# Nanobody mutants against a Sphingomonas STAS/SEC14 domain-containing protein

Target sequence: MRIEDPSFTVWIDDRHIIHIHAQGTWSAEIADRYWRAFGPFLEESRRHFGFAKVLVDRRGAPVMPPALIQAMREGILTHYRQNDWLALVVDSSPLKSQARQNYPLEHLEAFLSYDAALAWLTNA

Starting nanobody, numbered sequentially along the chain: QVQLQESGGGLVQPGGSLRLSCAASGTTFENDVLGWYRQAPGKERELVASIVSEDLKAYAESVEGRFTISRDNVKNTLYLQMNSLKPEDTAMYYCRDWDYGSWGQGTQVTVSS

Backbone model:
Amino acid sequence: MRIEDPSFTVWIDDRHIIHIHAQGTWSAEIADRYWRAFGPFLEESRRHFGFAKVLVDRRGAPVMPPALIQAMREGILTHYRQNDWLALVVDSSPLKSQARQNYPLEHLEAFLSYDAALAWLTNA
Amino acid sequence: QVQLQESGGGLVQPGGSLRLSCAASGTTFENDVLGWYRQAPGKERELVASIVSEDLKAYAESVEGRFTISRDNVKNTLYLQMNSLKPEDTAMYYCRDWDYGSWGQGTQVTVSS
């Protein structure tokens, strides 16, 4: 299962892990399309594990303005459950710390390596 | 209460085509996220295709290039155009509206030589 947009790609692999690549500067309209497209993938992953396993690759993504950070935080609270597992792949150690501060999920972790993020979700 | 009714299933030979329809009552689809699932005997129900808009659709790899999801908001109907059908496509097909969490009753598709 795969969906492609100029601003994001979402797919689910054979292990029912959701992979997301976010790119470019997002508007509120792009964020709305993202969350609506994402819902069916969350359901598929949750059907298999009882919770979702999500890897979000943000490497190369532009710095988000404060209003967009707040909107994404609200989207995470709306669409994720506290027992879901979210791995974020980011470019730097400061961005890892920022991600943990901004996103209020019990099972959230940030990584500099895609493979490390994937290994963490596989063992969840 | 939202009710969904699938139709258009049947018996077809390999390489054939079918068009499934899903009509809603009790609401309108408008901007809802919609999709098609299928369940073969002895298997789990799997997501086949989903639609957010005409420009934002997702397909299972096993059906990509052969199936097309679409919607007609005037007729309040979701469609699945299925081309180049294979025996592996044999299943009960269900429509779903994610905004209401609703399921249809299903329509059987059988592809056999």
């Amino acid at each position: 299962m795969r969906i492609e947009d100029p601003s994001f790609t979402v797919w689910i692999d054979d292990r029912h892990i959701i992979h997301i690549h976010a790119q470019g500067t997002w508007s509120a309209e792009i964020a709305d399309r993202y969350w609506r497209a994402f819902g069916p993938f969350l359901e598929e992953s949750r059907r298999h594990f009882g919770f979702a396993k999500v890897l979000v690759d943000r490497r190369g993504a532009p710095v988000m303005p404060p209003a967009l950070i707040q909107a994404m935080r609200e989207g995470i609270l709306t669409h994720y459950r506290q027992n879901d597992w979210l791995a974020l792949v980011v470019d730097s150690s400061p961005l890892k710390s920022q991600a943990r501060q901004n996103y209020p999920l019990e099972h959230l972790e940030a990584f500099l390596s895609y493979d490390a993020a994937l290994a963490w979700l596989t063992n969840a | 209460q939202v009710q969904l009714q699938e139709s258009g299933g049947g018996l077809v030979q390999p390489g054939g085509s079918l068009r499934l329809s899903c009509a809603a009552s009790g609401t309108t689809f408008e901007n809802d996220v919609l999709g098609w699932y299928r369940q073969a005997p002895g298997k789990e129900r799997e997501l086949v295709a989903s639609i957010v808009s005409e420009d934002l659709k997702a397909y299972a790899e096993s059906v990509e290039g052969r199936f097309t999801i679409s919607r007609d908001n005037v007729k309040n109907t979701l469609y699945l155009q299925m081309n180049s059908l294979k025996p592996e496509d044999t299943a009960m097909y269900y429509c779903r509206d994610w905004d209401y969490g609703s399921w249809g009753q299903g329509t059987q598709v059988t592809v056999s030589s």

All structures and binding effects here are predicted by computation rather than measured.

## 1. Leu56 to Ile

Briefly, what does Leu56 to Ile do to binding?

Prediction: It impairs binding severely.

In the parent sequence, the best design so far, CDR2 residue Leu56 lies against the target's Ile3, Phe8, Arg33 and Ala37. The mutant has no reliable binding pose. Isoleucine is equally hydrophobic but branches nearer the backbone, so shape probably matters here.

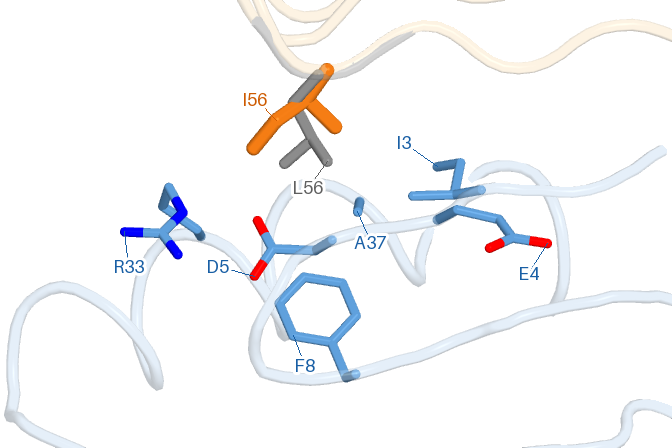
Leu56 to Ile, with the old side chain gray, the new one orange, and target residues including Ile3, Phe8, Arg33 and Ala37 blue. Dashes in these pictures mark polar contacts in a single prediction; a bond that most other predictions lack is treated as absent in the text.

## 2. Val52 to Ile

Does Val52 to Ile reduce the binder's affinity?

Prediction: Yes, affinity seems to fall sharply.

Val52, in CDR2, rests on Arg36 and Ala37 of a target helix. Isoleucine adds just one carbon, yet the mutant cannot be placed with confidence, suggesting little spare room against the helix.

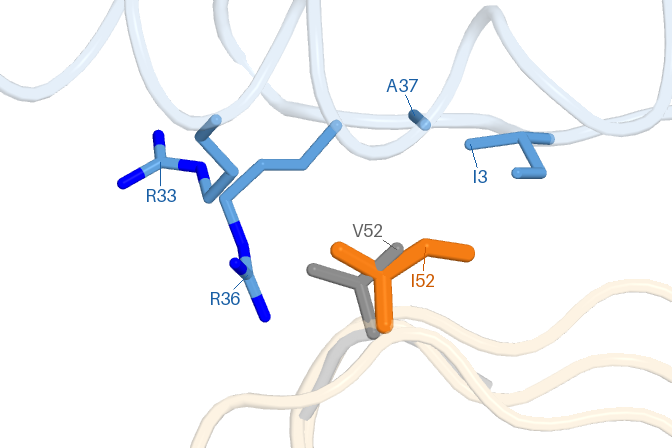
Val52 to Ile, with target Ile3, Arg33, Arg36 and Ala37.

## 3. Asn31 to Glu

For the Asn31 to Glu mutant, which way does binding move, if at all?

Prediction: There is no clear change.

Both residues at this CDR1 position hydrogen-bond to target Arg36 through the backbone, and the added negative charge brings no salt bridge. Elsewhere, binder Leu47 loses a backbone hydrogen bond to target Glu44, at no apparent cost. The parent sequence keeps Asn31.

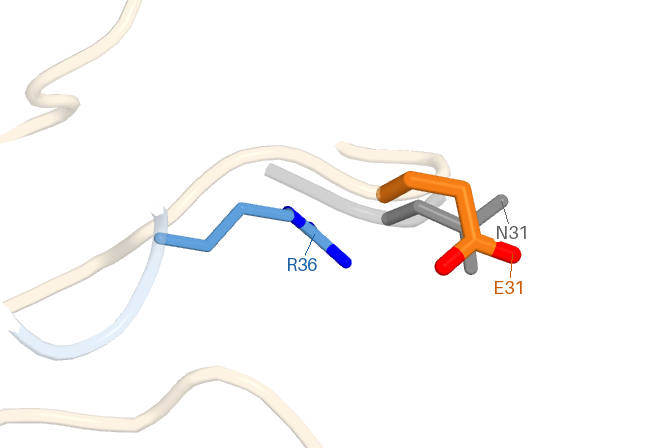
Asn31 to Glu, with target Arg36.

## 4. Leu56 to Asn

In short, how does Leu56 to Asn affect binding?

Prediction: It weakens binding greatly.

Asparagine is near leucine in size, but its polar amide is a poor partner for the target's Ile3, Phe8 and Ala37. No dependable pose emerges, probably because leucine's close hydrophobic fit is lost.

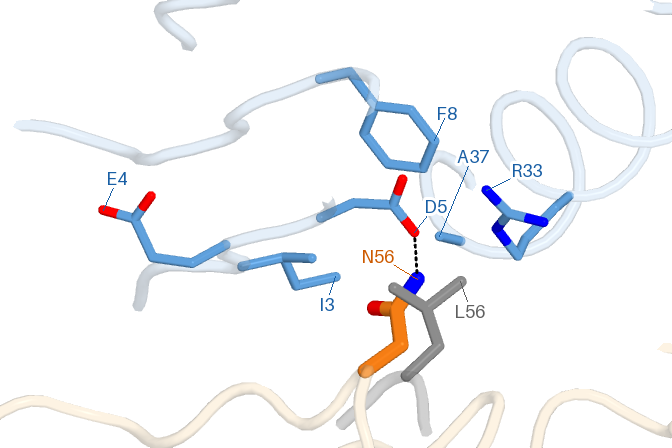
Leu56 to Asn, with target Ile3, Phe8, Arg33 and Ala37.

## 5. Ala58 to Tyr

Does Ala58 to Tyr lower affinity for the target?

Prediction: Yes, affinity appears to drop steeply.

Ala58, in CDR2, nestles against target Met1, Ile3 and Phe41, while the binder's neighboring Tyr59 pairs backbone to backbone with target Arg2. The mutant's placement is uncertain. A large ring probably cannot fit where the chains run so close.

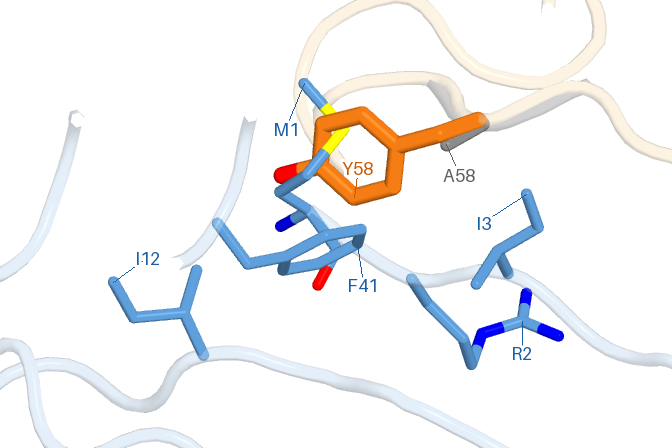
Ala58 to Tyr, laid onto the parent sequence's pose, with target Met1, Arg2, Ile3 and Phe41.

## 6. Asn31 to Gly

In which direction, if any, does Asn31 to Gly shift binding?

Prediction: Neither, as binding stays about level.

Even glycine keeps the backbone hydrogen bond to target Arg36, so the side chain here seems to matter little. The bond from binder Leu47 to target Glu44 again disappears, and the mutation is not kept.

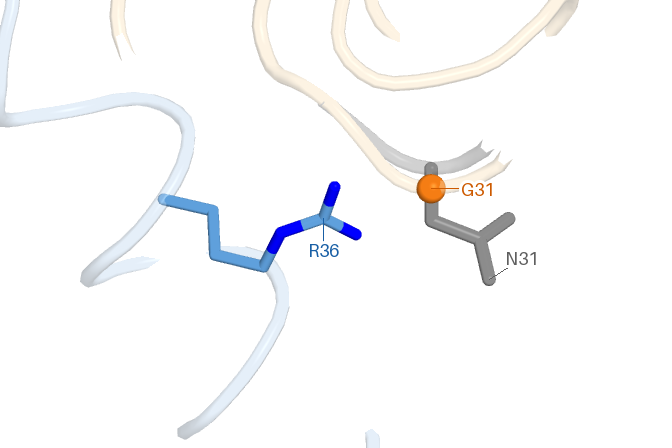
Asn31 to Gly, with target Arg36.

## 7. Asp32 to Asn

Briefly, what is the effect of Asp32 to Asn on binding?

Prediction: It has essentially none.

Asp32, in CDR1, only grazes target Arg36, and asparagine does the same. The negative charge apparently contributes little, despite the arginine nearby. The parent sequence keeps Asp32.

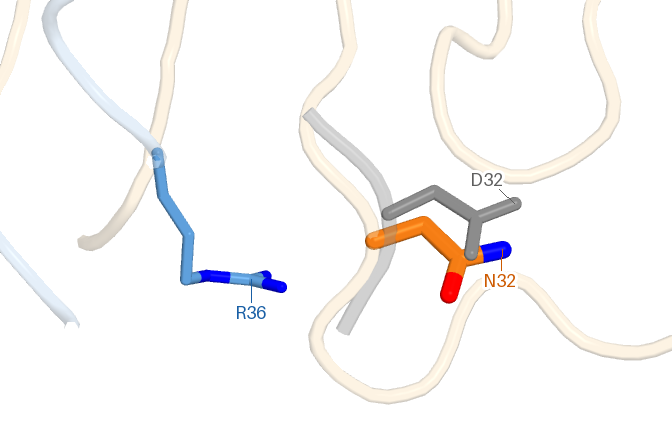
Asp32 to Asn, with target Arg36.

## 8. Arg96 to Glu

Does Arg96 to Glu reduce affinity?

Prediction: Yes, affinity seems to decrease greatly.

Arg96, in CDR3, forms a salt bridge with Glu43 on the target helix. The mutation removes that pairing and would set two negative charges together, which may explain why no convincing pose is found.

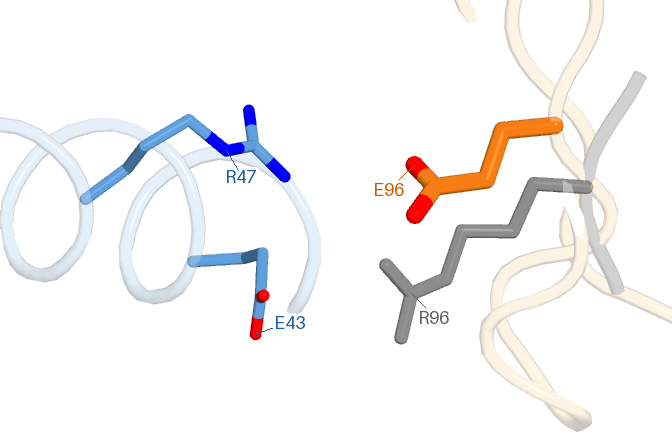
Arg96 to Glu, with target Glu43 and Arg47.

## 9. Leu56 to Phe

For the Leu56 to Phe mutant, what is the direction of any change in binding?

Prediction: Downward, by a large margin.

Phenylalanine stays hydrophobic, but its rigid ring may be too bulky for the space among target Ile3, Phe8, Arg33 and Ala37. The pose is unreliable, as with isoleucine and asparagine, suggesting that this site needs leucine's particular shape.

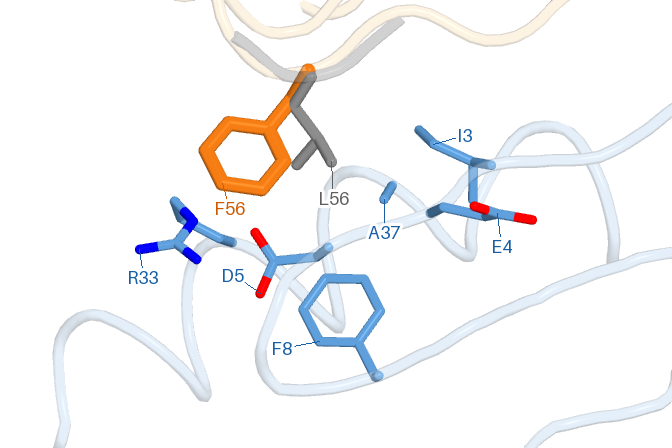
Leu56 to Phe, laid onto the parent sequence's pose, with target Ile3, Phe8, Arg33 and Ala37.

## 10. Arg96 to Leu

What does Arg96 to Leu do to binding?

Prediction: It impairs binding badly.

Neutral leucine neither repels target Glu43 nor pairs with it, and the mutant still lacks a trustworthy pose. Losing the salt bridge therefore seems costly even without charge repulsion.

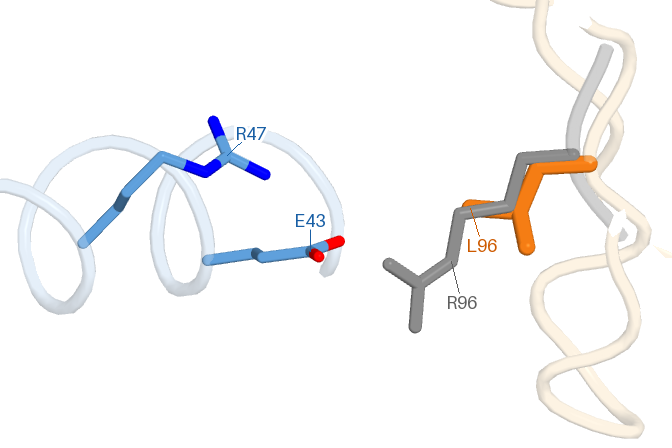
Arg96 to Leu, with target Glu43 and Arg47.

## 11. Trp98 to Lys

Does Trp98 to Lys weaken the binder's hold on the target?

Prediction: Yes, affinity seems to fall a long way.

Trp98, in CDR3, covers target Pro40 and hydrogen-bonds to target Glu43. Lysine could in principle pair with the glutamate, but it has no broad ring to lay against the proline. That may be why no firm pose results.

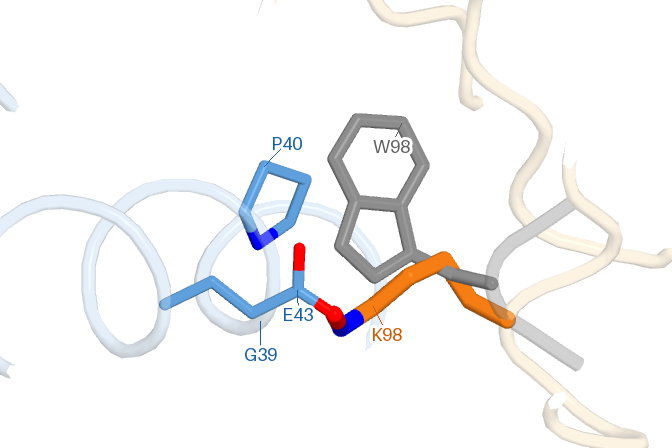
Trp98 to Lys, with target Gly39, Pro40 and Glu43.

## 12. Arg96 to Tyr

Which way, if either, does binding go with Arg96 to Tyr?

Prediction: Downward, with a clear deterioration.

Tyrosine can donate a hydrogen bond but lacks the charge for a salt bridge with target Glu43. The setback is smaller than with glutamate or leucine, though the pose is again uncertain. All three replacements point to a need for arginine's positive charge.

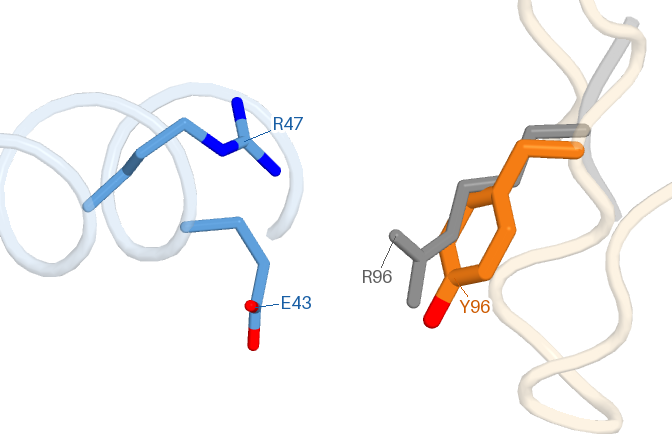
Arg96 to Tyr, with target Glu43 and Arg47.

## 13. Ala58 to Gly

Briefly, how does Ala58 to Gly affect binding?

Prediction: It improves binding greatly.

Where alanine presses on target Met1, Ile3 and Phe41, glycine just brushes Met1, Arg2 and Ile3. Binder Leu47 and Ser50 stop packing against target Pro40, and Leu47 loses its backbone hydrogen bond to target Glu44.

These losses do not explain the gain. Together with the tyrosine result, however, the gain suggests that even a methyl group crowds this spot, and that glycine lets the chains settle more comfortably. This mutant becomes the parent sequence.

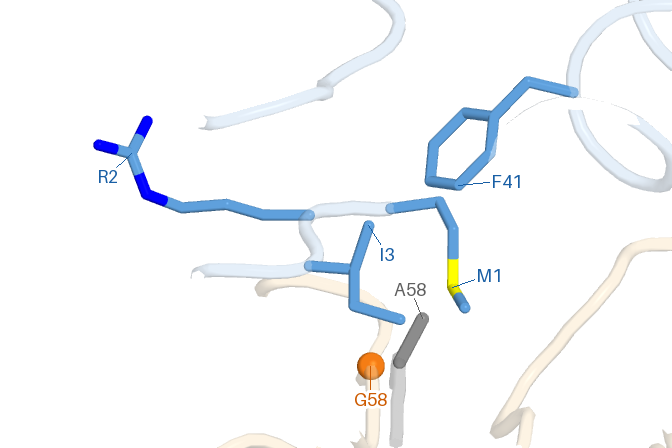
Ala58 to Gly, with target Met1, Arg2, Ile3 and Phe41.

## 14. Gly101 to Lys

Does Gly101 to Lys reduce the affinity of the new parent sequence?

Prediction: No, affinity seems to increase.

Neither residue at this CDR3 position makes lasting contact with the target. Elsewhere, the binder's framework residue Tyr37 gains a hydrogen bond to target Glu44. The effect is probably indirect, perhaps through the loop's shape or the added positive charge. Lys101 joins Gly58 in the parent sequence.

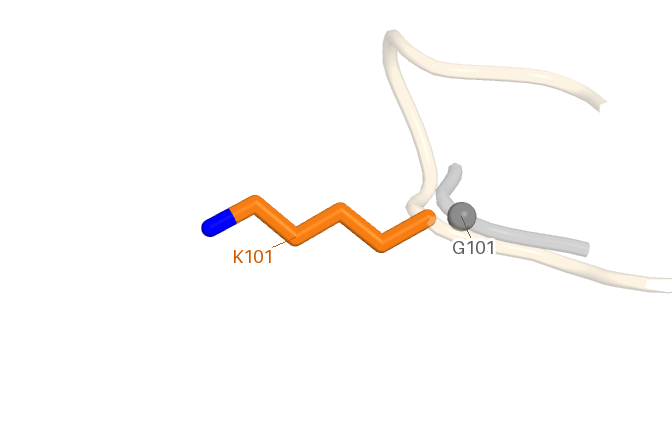
Gly101 to Lys, with no target residue near enough to draw.

## 15. Tyr100 to Thr

For the Tyr100 to Thr mutant, which way does binding move, if at all?

Prediction: There is no clear movement.

This CDR3 position has no consistent contact with the target before or after the mutation, so the aromatic ring appears dispensable for binding. The parent sequence keeps Tyr100.

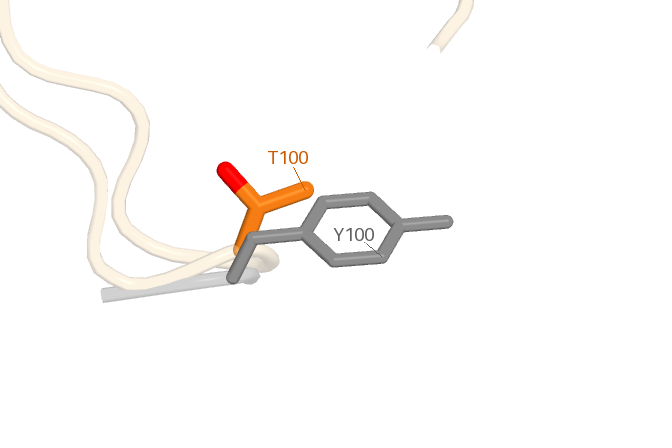
Tyr100 to Thr, with no target residue near enough to draw.

## 16. Asp32 to His

In short, what does Asp32 to His do to binding?

Prediction: It makes little difference.

Histidine, like aspartate, only skims target Arg36. The mutant loses the hydrogen bond from binder Tyr37 to target Glu44 and a salt bridge from binder Asp99 to target Arg36, so neither seems essential. The mutation is not kept.

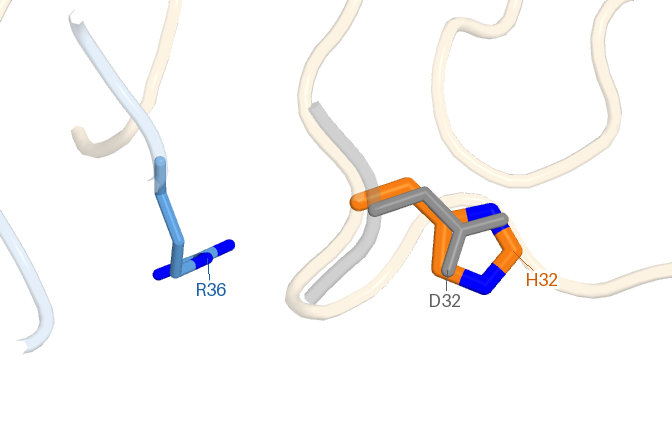
Asp32 to His, with target Arg36.

## What this target wants from a binder

The best design carries Ala58 to Gly and Gly101 to Lys. It is predicted to bind far better than the starting nanobody, through a confidently modelled interface.

Final sequence: QVQLQESGGGLVQPGGSLRLSCAASGTTFENDVLGWYRQAPGKERELVASIVSEDLKGYAESVEGRFTISRDNVKNTLYLQMNSLKPEDTAMYYCRDWDYKSWGQGTQVTVSS

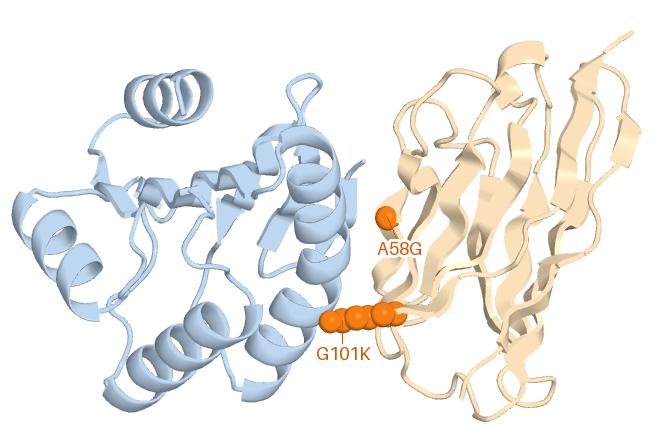
The final complex, with the target pale blue, the binder pale orange and the mutated positions shown as orange spheres.

The predictions favor a close fit between CDR2 and the target's first strand and helix face. Binder position 56 suits leucine, which in the final design meets target Ile3, Asp5 and Arg33. Position 52 suits valine, against target Arg36 and Ala37. Position 58 does best with glycine, beside the backbone pairing of binder Tyr59 with target Arg2.

In CDR3, they favor Arg96 for its salt bridge to target Glu43, and Trp98 for both covering target Pro40 and hydrogen-bonding to Glu43. Lys101 appears to help indirectly, while binder positions 31, 32 and 100 tolerate the substitutions tried.

Other modelled contacts come from positions not tested by mutation. Binder Val33 rests on target Arg36 and Pro40, Tyr37 bonds to target Glu43 and Glu44, and Leu47 lies against target Met1 and Glu44. The binder's own Glu44 and Arg45 engage target Arg47.

The predictions argue against adding bulk at binder positions 52 and 58, changing leucine's shape or polarity at 56, removing the positive charge at 96, or trading the ring at 98 for a flexible charged chain.